# Designing a minibinder for the acetolactate synthase small subunit

The target is the small subunit of acetolactate synthase from Pseudomonadota.

Target sequence: MSDIIKKHVIAVLIDNEFGALARVVELFSARGYNIETLCVAPIASDKKISRITITTYGTDKTIELICKLLQRIVPVHTSAELTSSYGYIERELALVQIVGDNKLVDNAKKALGNIRCELVDQEEDSWVFEIIGNSNEIENAIKTLENYGLATVSRTGIAAGFRGKKRLY

Starting binder sequence: HHPTKIKISVIPFKRKDAKGRRKTIIVVTIIIEMPSGRIYDINLWFEIDDEDPDKPVELINLSLRISN

Here is the predicted structure of the unmutated complex.
């Protein structure tokens, strides 16, 4: 257990209802815990359960307390920290819009290197690419594209999971 | 104090789901910049089933990023 402030990733399973997300956010706000990112999506076709993925900075003790407090929220089914000593898997999808001609776009793609990148829409001088990577890879890609007519960035937030056989549910 | 800048962007695109059904995805991005320099980056992903006009639009992903 450490007093060092570092990045933590928390996964929360919650009822898919309007008040449920607000109670999770209020827990962070009321106690002065900062949210860096928050992502919510349904986990099943029936849309009754959602997974929240939160990134925040704090000590190990603070995150342990946050997870315990989250468990006490009635619509919360489970919560867990994914940034344990065993590592975790992180992926994020972003849509990036580039405005420019074919030459600019070709140079942008070369500058991005090997990141997973797919053209998903094109009209006139507008080009929308889908990129996939971890948060650092997405950040680096966005920074690179600032030199190549970057107009809009839309990030899904991270999808994160345990490595190995460990399960959230 | 109130925001110094608000930008809203909308990007639609077509895709097929795992079963081959045609879908339209609409991504709404809202950027809010505060006088402190704090930035809120909100992304909403909506899905429309192009093959079922009676099905309501679905919110399939919501994200928030906060930076200074």
């Amino acid at each position: 257990m450490s007093d060092i402030i570092k990045k933590h990733v928390i996964a929360v399973l919650i009822d898919n209802e309007f008040g449920a997300l607000a109670r999770v956010v209020e827990l962070f706000s009321a106690r002065g815990y900062n949210i860096e990112t928050l992502c919510v999506a349904p986990i099943a076709s029936d849309k009754k359960i959602s997974r929240i993925t939160i990134t925040t900075y704090g000590t190990d003790k603070t995150i342990e307390l946050i997870c315990k407090l989250l468990q006490r929220i009635v619509p919360v089914h489970t919560s867990a920290e994914l940034t344990s000593s065993y590592g975790y898997i992180e992926r994020e999808l972003a849509l990036v819009q580039i405005v420019g001609d074919n030459k600019l776009v070709d140079n942008a793609k070369k500058a991005l290197g090997n990141i997973r990148c797919e053209l998903v829409d094109q009209e006139e001088d507008s080009w929308v690419f889908e990129i996939i990577g971890n948060s650092n890879e997405i950040e680096n890609a966005i920074k690179t594209l600032e030199n190549y007519g970057l107009a809009t960035v839309s990030r899904t937030g991270i999808a994160a999971g345990f490595r190995g056989k460990k399960r959230l549910y | 104090h109130h925001p110094t800048k608000i930008k809203i962007s909308v990007i639609p695109f077509k895709r097929k789901d795992a079963k081959g059904r045609r879908k339209t995805i609409i991504v709404v991005t809202i950027i809010i910049e505060m006088p402190s320099g704090r930035i809120y980056d909100i992304n909403l992903w909506f899905e429309i089933d192009d093959e079922d006009p009676d099905k309501p639009v679905e919110l399939i992903n919501l994200s928030l990023r906060i930076s200074n």

Every structure and outcome here comes from computation, and none has been confirmed by experiment.

## Mutant 1: I11L and W45F

Predicted affinity after I11L and W45F stands above that of the running best, here the starting design. On the binder's first strand, Ile11 rests against the target's Val128 and Thr152, whereas leucine keeps only Val128. On the third strand, Trp45 covers the target's Leu93, Leu95 and Thr156, while the smaller phenylalanine lies along Ser154, Arg155 and Thr156.

The binder's Phe13 also reaches the target's Asp121, and its Asn61 meets Thr156. A single ring may fit this surface more easily, although the gain belongs to the pair. Both swaps carry forward.

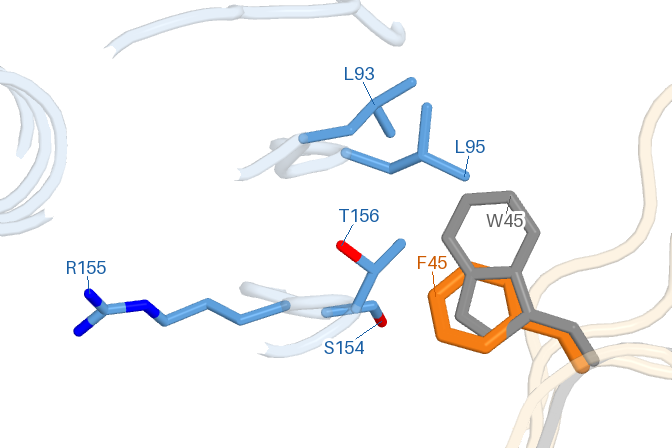
W45F beside the target's Leu93, Leu95, Ser154, Arg155 and Thr156, with the old side chain gray, the new one orange and target residues blue. These views use one predicted model apiece and draw its polar contacts as dashes; a bond that most other predictions lack is treated as absent in the text.

## Mutant 2: E58L, L62R and R65Q

E58L, L62R and R65Q versus the running best: far weaker predicted binding. No reliable complex emerges, so only the old contacts can guide us. All three positions lie on the binder's fourth strand, where Glu58 forms a salt bridge with the target's Lys47, Leu62 shares backbone hydrogen bonds with Val40, and Arg65 pairs with Glu92 and Glu139. Leucine and glutamine cannot form salt bridges, which may explain the loss.

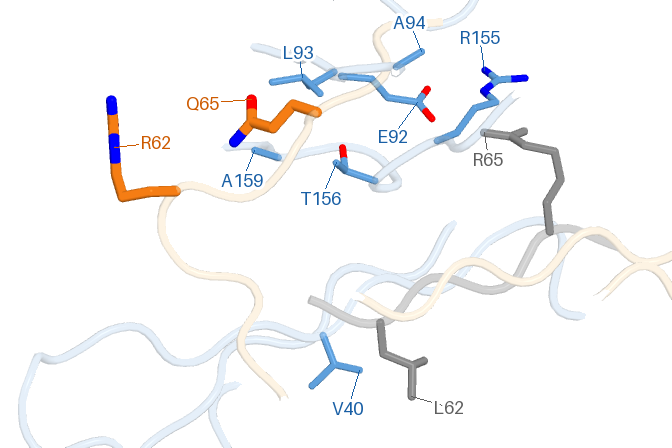
R65Q and L62R laid onto the earlier design's pose, near the target's Val40, Glu92, Arg155 and Thr156.

## Mutant 3: R38A, L62S and I66A

Against the running best, R38A, L62S and I66A are predicted to leave a much poorer binder. Binder position 38, on the third strand, has no lasting target contact before or after. Ser62 and Ala66 preserve the backbone hydrogen bonds to the target's Val40 and Glu36, but alanine falls short of Ile35, which Ile66 touches.

Backbone pairing alone therefore seems insufficient. The large hydrophobic side chains may bury surface and help keep the strand extended.

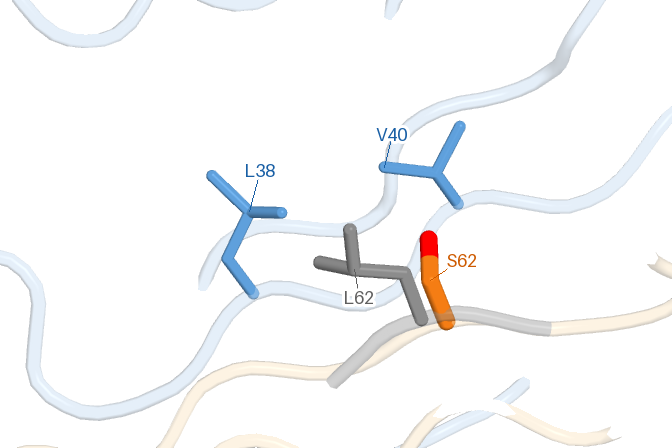
L62S next to the target's Leu38 and Val40.

## Mutant 4: R38H and F45N

With R38H and F45N in place, the binder is expected to underperform the running best by a wide margin. The complex has no dependable arrangement. The binder's Arg38 has no steady partner on the target to lose, whereas Phe45 covers the target's Ser154 to Thr156. Trading that ring for a small polar amide is the likelier cause, though the swaps are not separated.

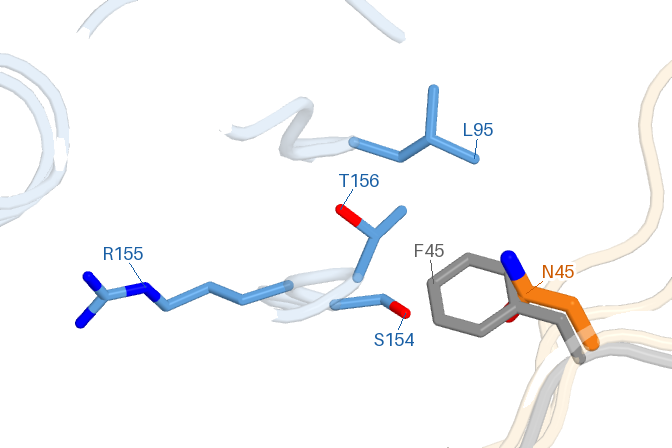
F45N with the target's Leu95, Ser154, Arg155 and Thr156.

## Mutant 5: V27A

Under V27A, predicted binding to the target is essentially unaffected. Val27, on the binder's second strand, leans against the target's Ser154, while alanine only grazes Ser154 and Leu95. Meanwhile the binder's Asn43 settles against Arg155 and hydrogen-bonds to its backbone, perhaps making up the difference. The running best keeps valine.

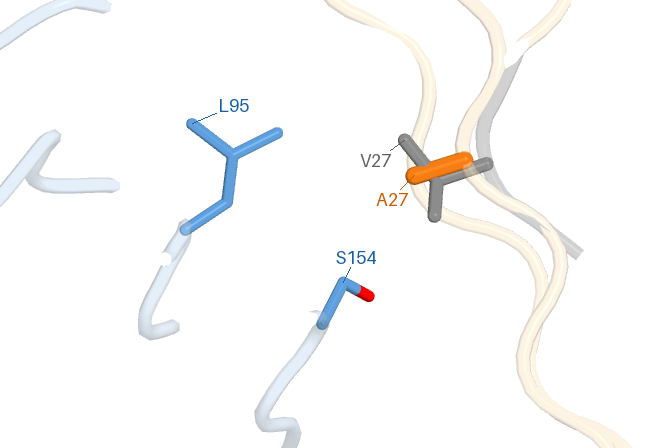
V27A near the target's Leu95 and Ser154.

## Mutant 6: S63Y and I66K

Predicted affinity after S63Y and I66K stands far below that of the running best. The binder's Ser63 tucks against the target's Thr156 and hydrogen-bonds to the backbone of Arg155, and Ile66 lies against Ile35. The mutant yields no trustworthy pose. Tyrosine may be too large for the serine's niche, and lysine brings a charge to a hydrophobic neighbor, so either could be responsible.

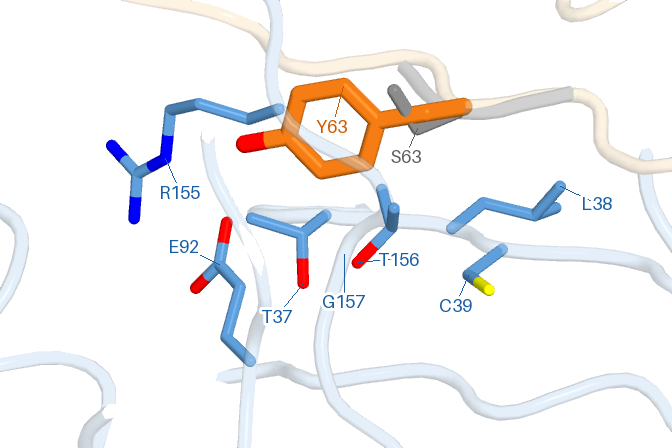
S63Y among the target's Thr37, Cys39, Arg155 and Thr156.

## Mutant 7: R15L, E58K and L62V

R15L, E58K and L62V versus the running best: much weaker binding in the prediction. The binder finds no well-defined placement. Its Arg15, on the first strand, makes no persistent target contact, but Glu58 pairs with the target's Lys47, and lysine would turn that attraction into repulsion. Valine also brings a branch close to the backbone at position 62, opposite the target's Val40. Charge reversal is a plausible cause, but it is not tested alone.

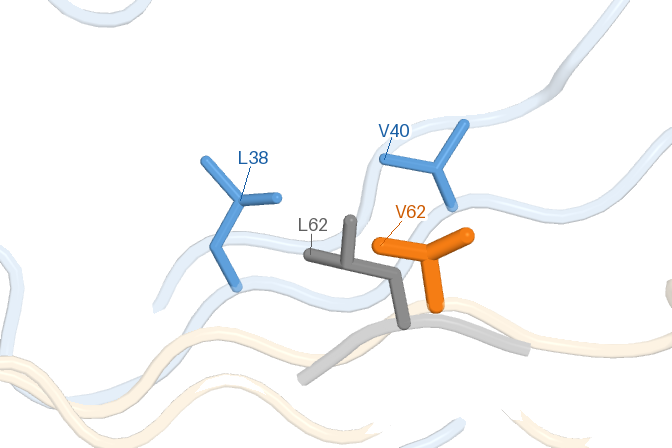
L62V beside the target's Leu38 and Val40.

## Mutant 8: V27Y

Against the running best, V27Y is predicted to give a far poorer binder. The binder's Val27 sits against the target's Ser154, and with tyrosine there, no convincing complex forms. Since alanine is tolerated, the likely problem is space: a bulky ring may keep the two surfaces from closing together.

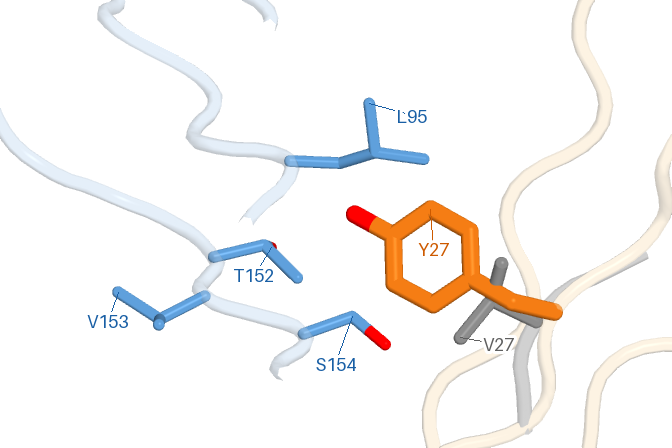
V27Y with the target's Leu95, Thr152, Val153 and Ser154.

## Mutant 9: N61A, L62I and L64I

With N61A, L62I and L64I in place, the modelled binder falls far short of the running best. Its position on the target becomes uncertain. In the running best, the binder's Asn61 touches the target's Thr156 and hydrogen-bonds to its backbone, which an alanine side chain cannot do. Leu62 and Leu64 pair through their backbones with the target's Val40 and Leu38. Isoleucine generally suits strands, but its branch nearer the backbone might fit poorly here.

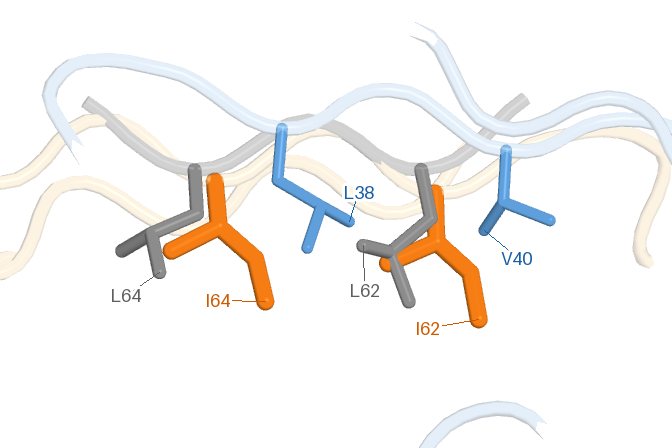
L62I and L64I opposite the target's Leu38 and Val40.

## Mutant 10: F45Y

Under F45Y, predicted binding is worse than in the running best. The binder's Tyr45 still lies against the target's Arg155 and Thr156, and it adds hydrogen bonds to the side chain and backbone of Ser154. However, the binder's Thr29 loses its own bond to Ser154, and Asn61 no longer rests against Thr156.

The hydroxyl apparently competes with an existing partner. A new hydrogen bond must pay for both the water and the contacts it displaces.

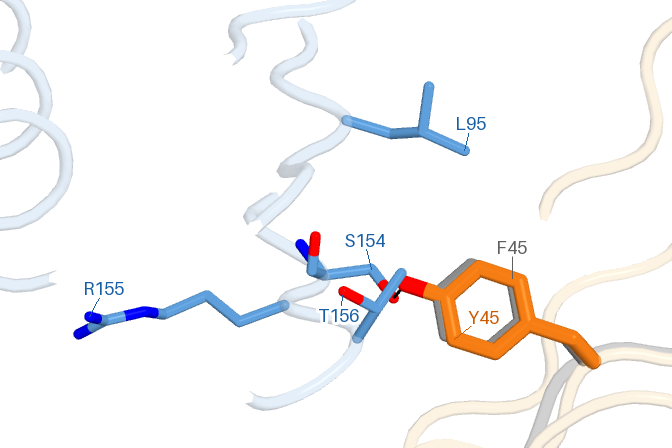
F45Y beside the target's Leu95, Ser154, Arg155 and Thr156.

## Mutant 11: P12S

Predicted affinity after P12S stands above that of the running best. Proline and serine alike only brush the target's Asp121, but the binder's neighboring Leu11 now reaches the target's Gln97 and Thr152.

Proline restricts the backbone and lacks the amide hydrogen used in sheet pairing. Replacing it may let the first strand relax and seat Leu11 better. The swap joins the running best.

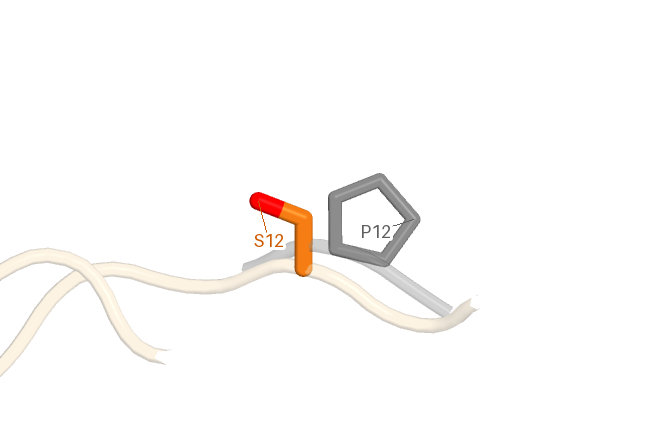
P12S, with no target residue near enough to be drawn.

## Mutant 12: I60V

I60V versus the running best: about equivalent in predicted binding. On the binder's fourth strand, both side chains merely skim the target's Val40, Ala41 and Pro42. Valine keeps the branched, hydrophobic character, and the missing carbon seems to contribute little. Ile60 stays.

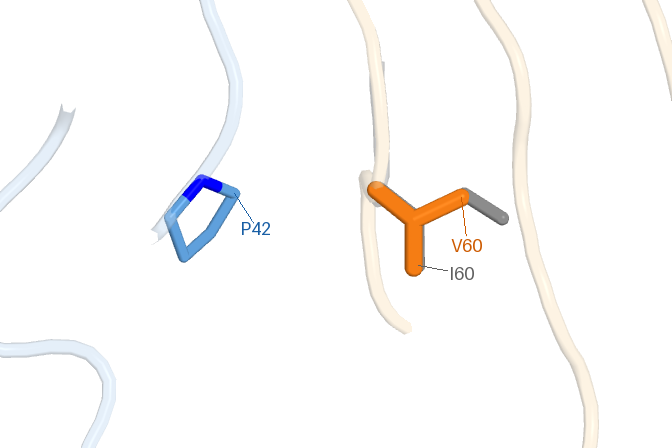
I60V near the target's Pro42.

## Mutant 13: F45I

Against the running best, F45I is predicted to leave a much poorer binder. The binder's Phe45 spans the target's Ser154, Arg155 and Thr156, whereas isoleucine makes only glancing contact with Thr156. A new hydrogen bond from the binder's Asn43 to Ser154 does not compensate. Hydrophobicity alone appears inadequate here, and the reach and flat face of the ring probably matter.

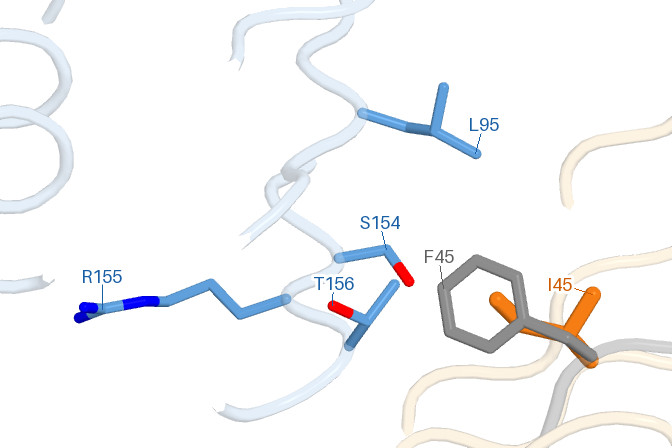
F45I with the target's Leu95, Ser154, Arg155 and Thr156.

## Mutant 14: L62F and L64A

With L62F and L64A in place, the binder is expected to underperform the running best. Both positions keep their backbone bonds to the target's Val40 and Leu38, and Phe62 adds side-chain contact with Leu21 and Val40. The binder's Asn61 shifts its hydrogen bond from the backbone of Thr156 to that of Val40. That rearrangement, or the bulk lost at position 64, may outweigh what the ring adds.

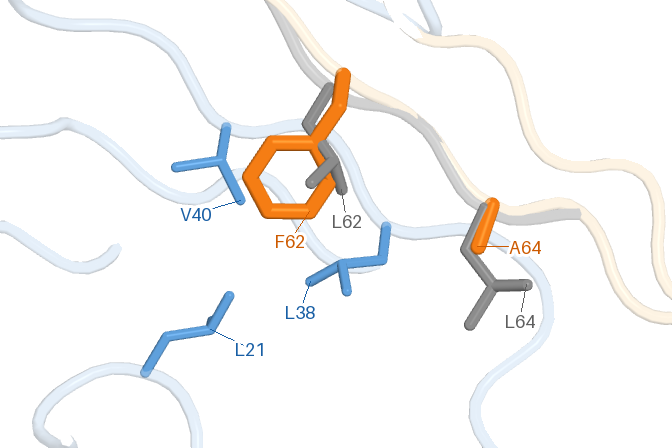
L62F and L64A near the target's Leu21, Leu38 and Val40.

## Mutant 15: A18S and F45W

Under A18S and F45W, predicted binding is far worse than in the running best. Binder position 18 lies in a loop, with no stable target contact either way. Trp45 touches the target's Leu93, Leu95, Ser154 and Thr156, but gives up the contact that phenylalanine makes with Arg155.

The direction agrees with the first mutant, suggesting that the larger ring fits less well. Both comparisons include another swap, however, and the contacts do not explain so large a drop.

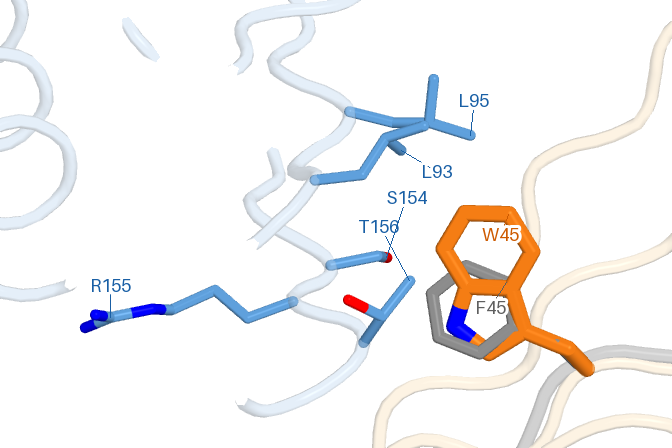
F45W among the target's Leu93, Leu95, Ser154, Arg155 and Thr156.

## Mutant 16: E58F and R65V

Predicted affinity after E58F and R65V stands far below that of the running best. No credible bound pose remains. The swaps remove the charges that link the binder's Glu58 to the target's Lys47 and its Arg65 to Glu92. Valine is probably also too short to lie across both Thr37 and Arg155 on the target, as arginine does. Their separate costs are unknown.

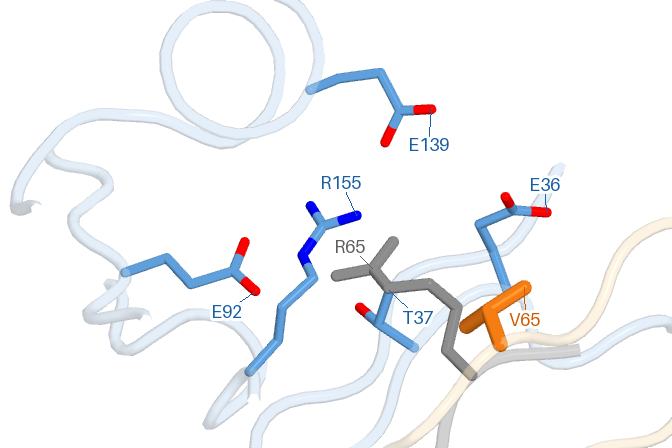
R65V near the target's Thr37, Glu92, Glu139 and Arg155.

## Mutant 17: F13Y, R65F and I66V

F13Y, R65F and I66V versus the running best: roughly equivalent predicted binding. The binder's Tyr13 touches the target's Leu95, Val120 and Asp121 just as phenylalanine does, and Val66 retains the backbone bond to Glu36. Phe65 gives up the Glu92 salt bridge but keeps contact with Thr37 and Arg155 and adds Gly157. The binder's Asn43 gains a hydrogen bond to the Arg155 backbone.

The ring also removes a positive charge from beside Arg155, which may offset the lost bridge. None of these swaps is retained.

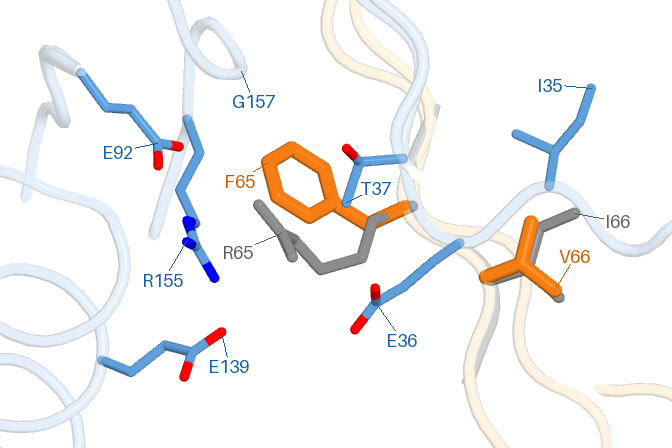
R65F and I66V with the target's Ile35, Glu36, Thr37, Glu92, Arg155 and Gly157.

## Mutant 18: R65T

Against the running best, R65T is predicted to give a poorer binder. The binder's Thr65 still touches the target's Thr37, but loses both the Glu92 salt bridge and the contact with Arg155. Like phenylalanine, it relieves the repulsion between the arginines, yet it covers less of the target. Together, these mutants suggest that reach matters here, perhaps more than charge.

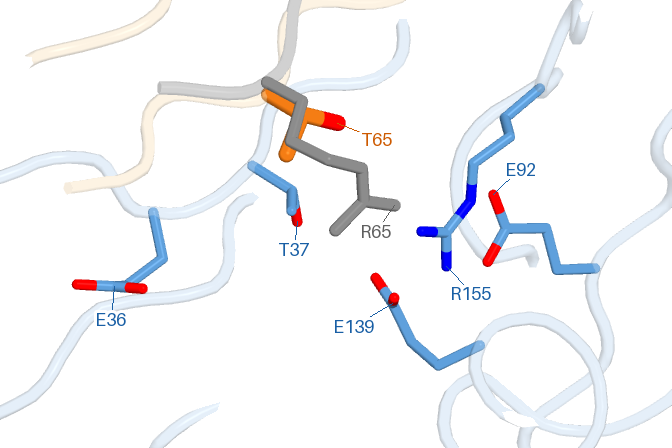
R65T near the target's Thr37, Glu92 and Arg155.

## Mutant 19: H1S, F13V and V27A

With H1S, F13V and V27A in place, the binder is predicted to outperform the running best. Neither histidine nor serine at the binder's first position holds any steady target contact. Val13 keeps the target's Val120 but releases Leu95 and Asp121. Val27, which rests against Leu95 in the running best, becomes an alanine that only grazes Leu95 and Ser154.

In return, the binder's Leu11 reaches Leu95, Ser9 meets Thr152, and Asn43 hydrogen-bonds to the Arg155 backbone. Smaller side chains may let the sheet settle closer. V27A alone makes little difference in an earlier background, and no single swap can be credited here. All three carry forward.

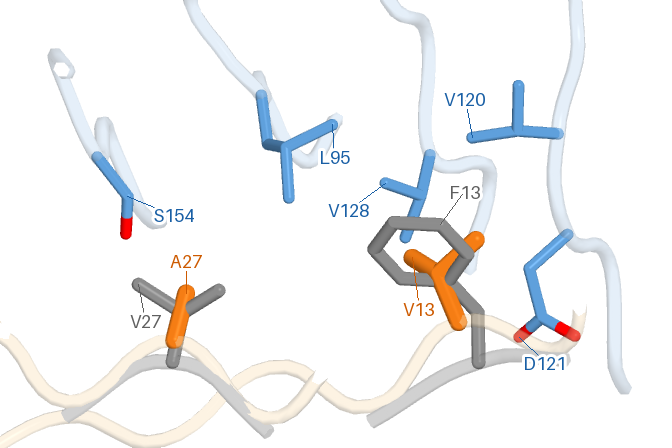
F13V and V27A beside the target's Leu95, Val120, Asp121, Val128 and Ser154.

## The final design

Mutant 19 is the best overall, combining H1S, I11L, P12S, F13V, V27A and W45F. It is predicted to bind far better than the starting design, with a confidently modelled interface.

Final binder sequence: SHPTKIKISVLSVKRKDAKGRRKTIIAVTIIIEMPSGRIYDINLFFEIDDEDPDKPVELINLSLRISN

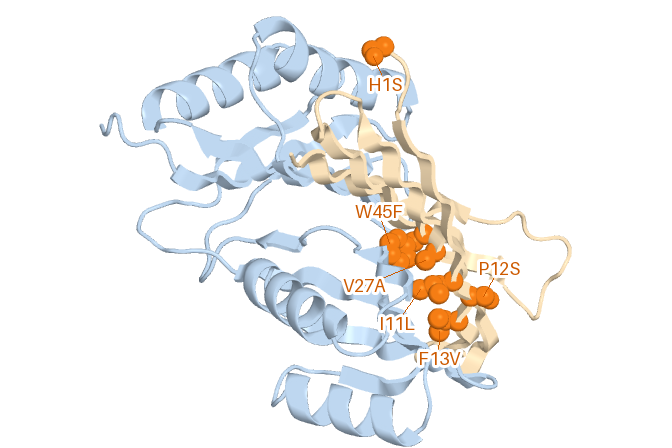
The whole final complex, with the target pale blue, the binder pale orange and side chains that differ from the start as orange spheres.

## What this target wants from a binder

The predictions favor a strand that pairs with the target's Val40, Leu38 and Glu36 through the backbones of binder positions 62, 64 and 66. Leucines at 62 and 64 and isoleucine, or perhaps valine, at 66 suit it. Along this strand, they favor keeping Glu58 opposite the target's Lys47, and the small polar Asn61 and Ser63 beside its Arg155 and Thr156, although these positions change only in combinations. Position 65 appears to need a large side chain spanning the target's Thr37 and Arg155, such as arginine or possibly phenylalanine.

Across the binder's sheet, the clearest preference is phenylalanine at 45, covering the target's Leu95 and Ser154 to Thr156, with Thr29 and Asn43 supplying nearby hydrogen bonds. Leu11 and a compact Val13 suit the target's largely hydrophobic patch around Leu95, Val120 and Val128, and position 27 does well with alanine or valine.

The predictions argue against proline at 12, a bulky ring at 27, tyrosine, isoleucine and probably tryptophan at 45, and a short side chain at 65. They also discourage changing several residues of the pairing strand at once, which usually weakens the modelled complex.